# Fitting an antibody to ubiquitin-related modifier 1

The starting design is an antibody Fv whose loops rest against the strands, loops and a helix of its target, ubiquitin-related modifier 1 homolog. All structures and binding changes here come from computation, and none is measured.

Target: MSLNIILEFNSGAELLFGNIKKREVCLTNSANSEKWNIRRLLKWMSENILTQRLDLFMRDETVRSGILILINDVDWELLGELDYELQPQDNVLFISTLHGG

Starting design: VH: QVQLQQSGPRLVRPSQTLSLTCAISGDSSSGEIYSWSWIRQSPSRGLEWLGRTLPFFDPLNKYAVSVESRITVNPDTSRNQFTLQLNSVTPEDTALYYCARRSFGDGGRGTFQYWGQGTLVTVSS VL: QSALTQPASVSGSPGQSITISCTGTSSFSGKRVIVHWYQQHPDKAPKVLLYENNKRKSGVSSRFSGSKSGNTASLTISGLQAEDQADYHCQSPGSTTYTVFGGGTKLTVL

In silico complex, binder last:
Amino acid sequence: MSLNIILEFNSGAELLFGNIKKREVCLTNSANSEKWNIRRLLKWMSENILTQRLDLFMRDETVRSGILILINDVDWELLGELDYELQPQDNVLFISTLHGG
Amino acid sequence: QVQLQQSGPRLVRPSQTLSLTCAISGDSSSGEIYSWSWIRQSPSRGLEWLGRTLPFFDPLNKYAVSVESRITVNPDTSRNQFTLQLNSVTPEDTALYYCARRSFGDGGRGTFQYWGQGTLVTVSS
Amino acid sequence: QSALTQPASVSGSPGQSITISCTGTSSFSGKRVIVHWYQQHPDKAPKVLLYENNKRKSGVSSRFSGSKSGNTASLTISGLQAEDQADYHCQSPGSTTYTVFGGGTKLTVL
């Protein structure tokens, strides 16, 4: 059983992921595994596609401050953050806000 | 404070390109991410979101499926403005076109808080 | 694959309460749904009325309230007044289109 979603990166967030701005990923479940939520996605990204030091992406099992996450153009804060359950073809956009304005 | 001012032609012939410009003036919230969007309104379809740009140095654009093959939204951050191009128009594209700005952070919580004055575009022979 | 469904029109007399519904398709069922409401007077752009289901924009009367149950959001206007006569639009993110508006509801105050 698998779940296909789209990951997008901009404003410097792509630097953490090999300078790839858009990536379609297939998330798979084993039998009896929990559903895919953002918490599980972030761990998967850290283990499978992150190309830089973990502390540039993650802190305390969530994203480092200065990374904004939009799920289908909605701020993840409004959708339950780490507990948001991913749906097929969700677009998850990571934006770094720390490199100045 | 924030004001959106639209400009562009009001009559366009079928098969041609509809082009509109939206200029943004006034204070902006520090550190917020904004979307610069086009929305149109007609009696038959109501409000219809067409697309947006996130006006980063390398802009990130997204378009409604219904128009994605014909639409382009181009930001010009140096002039704080953005354009709509809708190609191959038909009379069904006749509508009141709005530009609007949406904040994703503290300032607007995902609402379209600021709108242009609207431009009624007629597509007719 | 439909947009949000609103009644085309609703009417009420001054002092009454009315409710305008905004119903999503089954694709919104079982998901966390965020709905915003806009008021639009003739010849003017929409203005934010309620955001995040039930939060009032600054300056909006407490006569306006919102609620949500399942895939249906509701805007309730109590103590109707003549100036409430306007079009009302709901807005929610779609799964792949990022933003979906309802068809709009014309409120007439008789």

Numbering runs sequentially along each chain. VH Ile33, Phe56, Leu60 and Phe104 cover a hydrophobic patch formed by target Leu68, Leu70, Leu93 and Ile95. VH Arg52 and Arg102 make salt bridges to target Asp73, and VH Asp58 pairs with target Lys21. VL leans on target Leu78 and Leu79 in the helix, while VL Tyr98 lies against target Asn72, Asp73 and Asn91. Each mutant is made from, and compared with, the best design so far, called the template.

1. Is binding better after VL K31P, or not? Not better; it is predicted to be about the same. The lysine only grazes target Gln87, and proline makes no lasting contact, so there seems little to lose. The template stays.

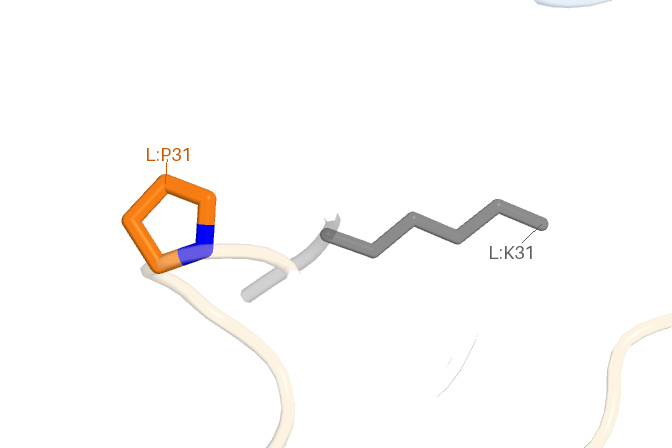
VL K31P, with the old side chain gray and the new one orange; target residues, blue in close-ups, are too distant to appear here. In every panel, a dashed line is a polar contact in that particular model; the description keeps to bonds found in a majority of the models.

2. Does VH D58W/R102A with VL Y98T improve or worsen binding? It worsens predicted binding greatly. The model cannot place this mutant reliably. The edits remove salt bridges to target Lys21 and Asp73, along with the tyrosine's packing ring, and any of these losses could contribute.

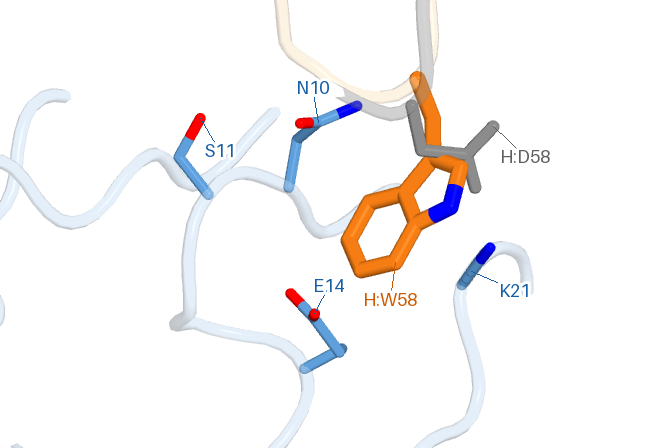
VH D58W near target Asn10, Ser11, Glu14 and Lys21.

3. Does VH F104G sacrifice binding strength? Yes, the computed loss is large, and no dependable complex emerges. Phenylalanine rests on target Leu70. Glycine probably leaves that hydrophobic surface uncovered and makes CDR-H3 floppier.

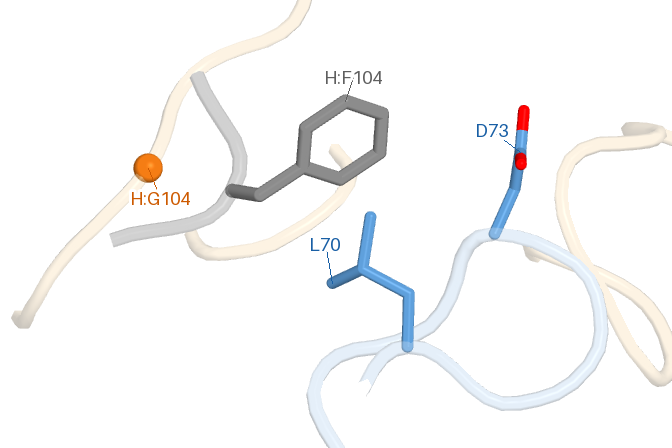
VH F104G overlaid on the template's pose, beside target Leu70 and Asp73.

4. Does VL E52L improve binding? No, it makes modelled binding worse. Leucine looks a natural partner for target Leu78, but glutamate already packs there too. Elsewhere, VL Tyr98 loses touch with target Asn72, though the contacts offer no clear explanation.

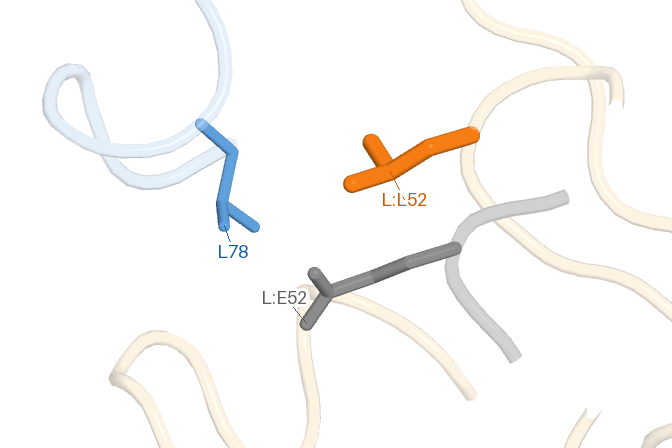
VL E52L beside target Leu78.

5. Would VH F104L/G110N with VL T97A bind better or worse than the template? Better, the model predicts, and this becomes the template. VH Leu104 keeps the contact with target Leu70 and also reaches Asp73. VH Asn110 hydrogen-bonds to the backbone of target Asp73 and touches Val74, where glycine had no stable contact. VL position 97 stays off the target. The added VH contacts plausibly help, but no edit can be credited alone.

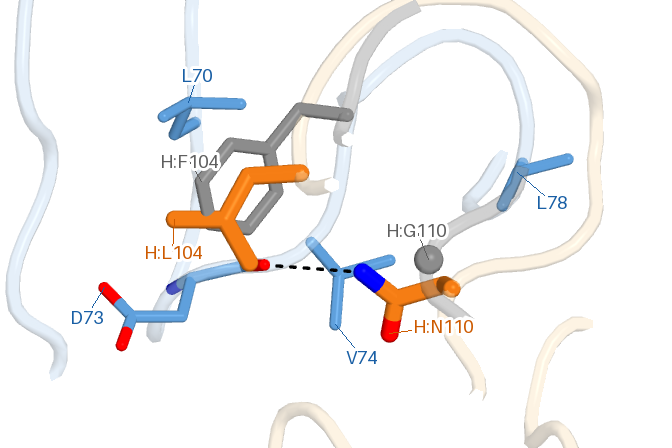
VH F104L/G110N with target Leu70, Asp73, Val74 and Leu78.

6. Is binding better after VH L104K/G105N/D106R, or not? It is predicted to be far worse, with no trustworthy placement. Positive charge might seem attractive, since VH Gly105 skims target Asp75 and VH Asp106 sits near the like-charged target Glu77. But lysine may suit target Leu70 poorly, and replacing glycine may distort the loop.

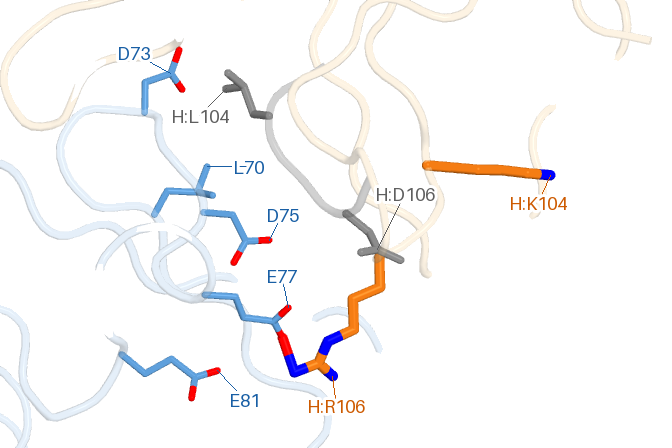
VH L104K/D106R with target Leu70, Asp73, Asp75, Glu77 and Glu81.

7. Can you tell whether VH F56Y with VL R32S/G94M helps or hurts? Neither; the prediction is roughly neutral, so the template stays. All three positions let go: VH 56 of target Asn10 and Ile95, VL 32 of target Leu79 and Gly80, and VL 94 of target Asn72. VH Arg102 also loses its salt bridge, while VH Arg109 gains contact with target Leu78. The contacts don't explain why this costs so little.

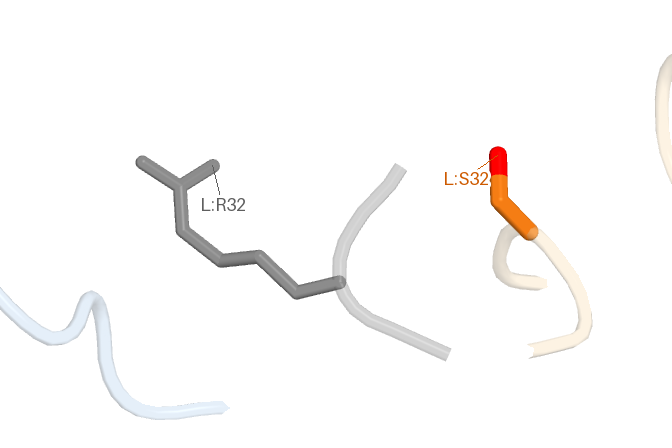
VL R32S, with no target residue near enough to draw.

8. Does VH L104N with VL I34W/G94F sacrifice binding strength? Yes, predicted strength falls sharply, and the binding geometry becomes uncertain. A polar group replaces the leucine on target Leu70. Large rings also replace VL Ile34, which brushes the target helix, and VL Gly94, whose backbone bonds to target Asn72. Lost packing and crowding are both plausible.

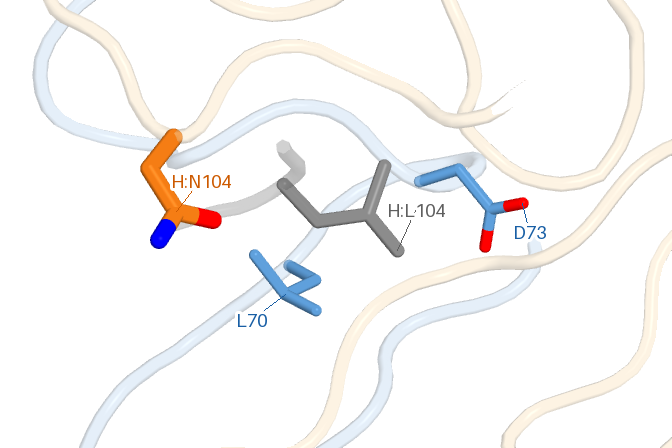
VH L104N overlaid on the template's pose, near target Leu70 and Asp73.

9. Does VH L60I with VL T96G improve binding? Yes, in the model, and both edits join the template. Isoleucine keeps leucine's contacts with target Asn10 and Leu93. Where threonine made only glancing contact, VL Gly96 hydrogen-bonds through its backbone to target Asn72 and the Gln89 backbone, perhaps because the loop can now approach more closely. The antibody also shifts, bringing VL Arg32 to target Tyr84 and Gln87 and breaking the VH Arg102 salt bridge, so the cause may be shared.

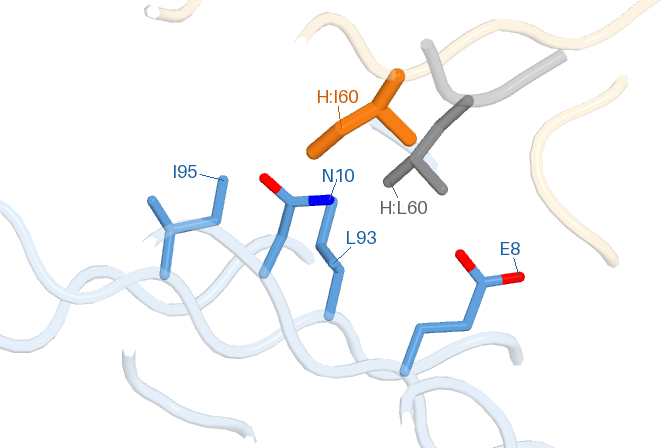
VH L60I among target Glu8, Asn10, Leu93 and Ile95.

10. Would the VH I60V mutant bind better or worse than the template? Neither; it is expected to bind about equally. The shorter valine still touches target Asn10 but no longer reaches Leu93, a contact that appears dispensable. Isoleucine stays.

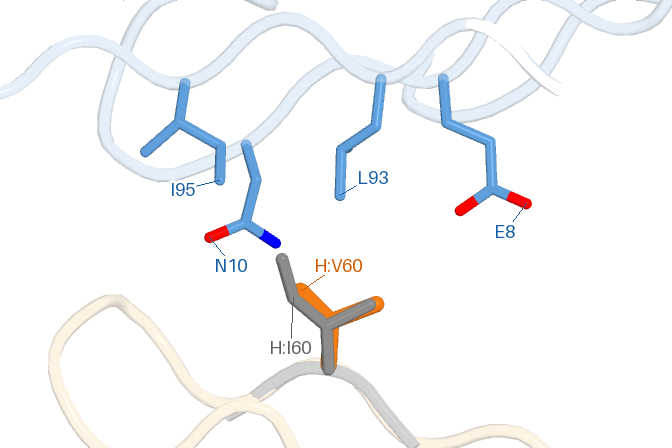
VH I60V among target Glu8, Asn10, Leu93 and Ile95.

11. Is binding better after VH L104N alone, or not? Computed binding is far worse, and the model finds no convincing fit. In this template, leucine lies against target Asp73 and shares a backbone hydrogen bond with target Asp75. Asparagine is similar in size, which suggests that hydrophobic character is what matters here.

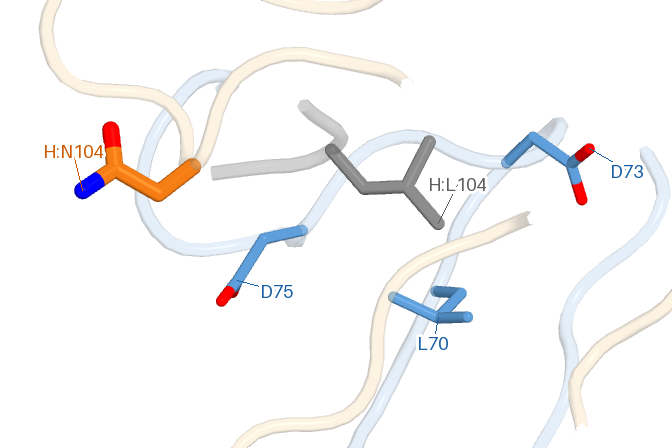
VH L104N overlaid on the template's pose, with target Leu70, Asp73 and Asp75.

12. Does VH I33F improve or worsen binding? Neither; it looks neutral in the model and is not kept. The ring holds on to target Leu68 and trades Leu70 for Thr97, apparently an even exchange.

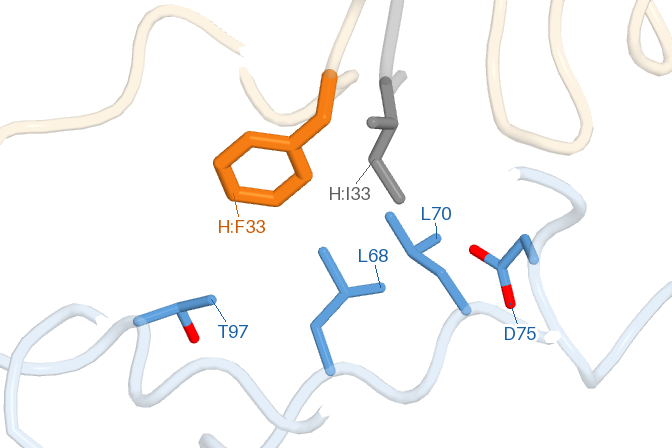
VH I33F with target Leu68, Leu70, Asp75 and Thr97.

13. Does VH D58Q with VL A97D sacrifice binding strength? Yes, the predicted loss is large. Glutamine gives up the salt bridge to target Lys21. VL Ala97, by now nestled against target Asn72, Asp73 and Asn91, becomes an aspartate that pairs with target Lys22 and hydrogen-bonds to Asn91. These gains may be outweighed by the lost bridge, by putting an acid near target Asp73, or by VH Leu104 slipping off that residue.

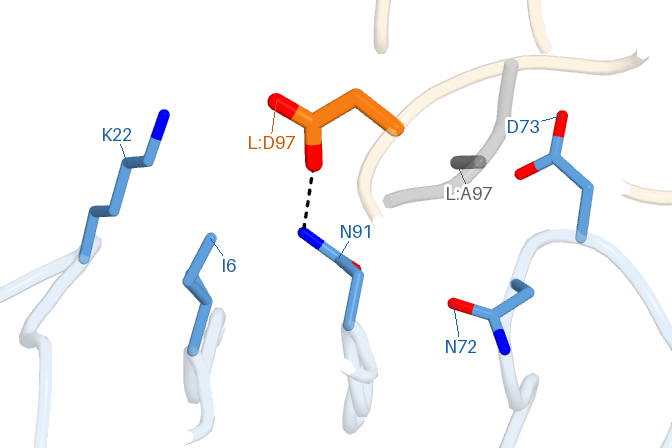
VL A97D with target Ile6, Lys22, Asn72, Asp73 and Asn91.

14. Does VH R52D improve binding? No, modelled binding is far worse, with no reliable arrangement of the two proteins. Arginine forms a salt bridge with target Asp73, so reversing its charge probably turns attraction into repulsion.

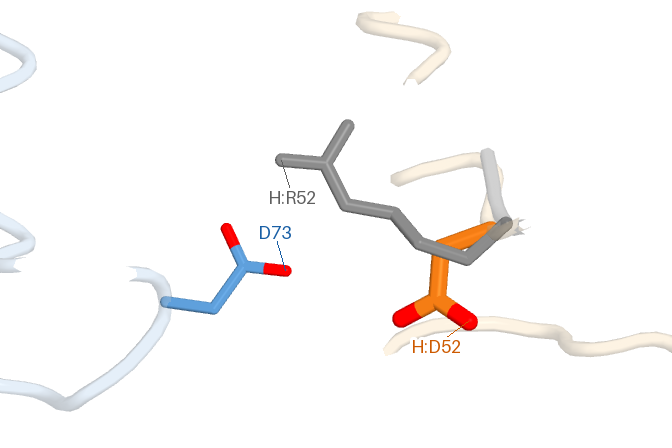
VH R52D overlaid on the template's pose, beside target Asp73.

15. Would the VL P93N mutant bind better or worse than the template? Better, by prediction, and it becomes the template. Proline has no steady contact at this stage, whereas asparagine hydrogen-bonds to the backbone of target Asn72 and rests on Val74. Its amide offers hydrogen bonding that proline's ring cannot, a likely reason for the gain, although several other contacts also rearrange.

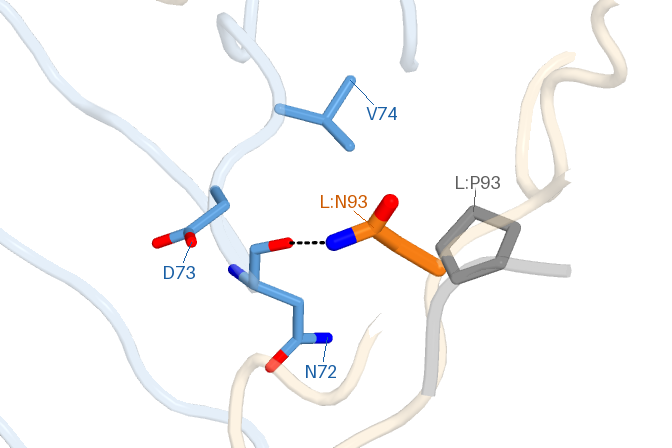
VL P93N with target Asn72, Asp73 and Val74.

16. Is binding better after VH L104F with VL G96E, or not? It is predicted to be worse, so the template stays. Phenylalanine touches target Leu70 and Asp73 just as leucine does. Glutamate loses glycine's bonds to target Asn72 and Gln89, and nearby VL Asn93 and Ser95 lose hydrogen bonds too, although VL Tyr98 regains contacts. Disruption of CDR-L3 is the likelier cause, but the edits are not tested separately.

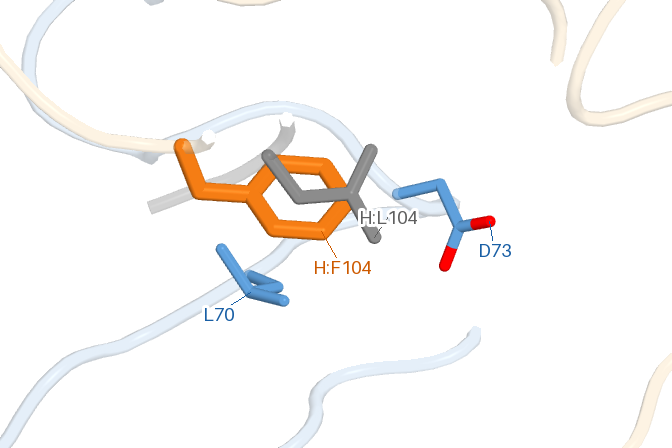
VH L104F beside target Leu70 and Asp73.

The best design is mutant 15, carrying VH L60I/F104L/G110N and VL P93N/T96G/T97A. It is predicted to bind far better than the starting design, and its interface is modelled with confidence.

Final design: VH: QVQLQQSGPRLVRPSQTLSLTCAISGDSSSGEIYSWSWIRQSPSRGLEWLGRTLPFFDPINKYAVSVESRITVNPDTSRNQFTLQLNSVTPEDTALYYCARRSLGDGGRNTFQYWGQGTLVTVSS VL: QSALTQPASVSGSPGQSITISCTGTSSFSGKRVIVHWYQQHPDKAPKVLLYENNKRKSGVSSRFSGSKSGNTASLTISGLQAEDQADYHCQSNGSGAYTVFGGGTKLTVL

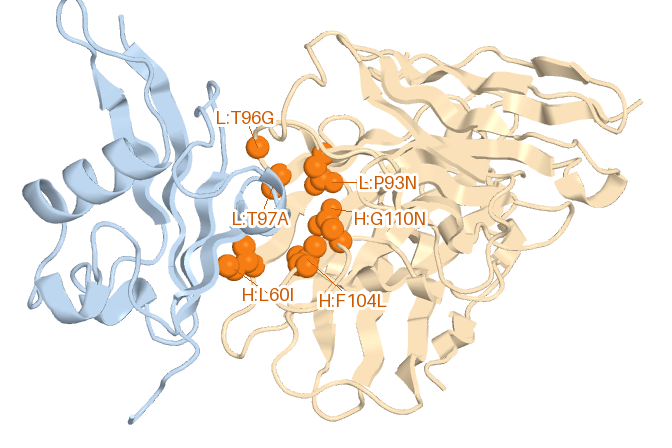
The final complex, with the target pale blue, the binder pale orange and the side chains that differ from the start as orange spheres.

What does this target want? The predictions favor a binder that grips the target loop from Asn72 to Asp75 and covers the neighboring hydrophobic strands. The clearest requirements are a hydrophobic side chain at VH 104, either leucine or phenylalanine, and arginine at VH 52 facing target Asp73. Asparagine at VL 93 is favored for reaching the target backbone. VH Asn110, VH Asp58 and small residues at VL 96 and 97 also look useful, though that evidence comes from combined edits. VH 33 and 60 accept some variation in hydrophobic size.

The predictions argue against glycine or asparagine at VH 104, aspartate at VH 52 and leucine at VL 52. With less certainty, they also discourage lysine at VH 104 and acidic side chains at VL 96 or 97.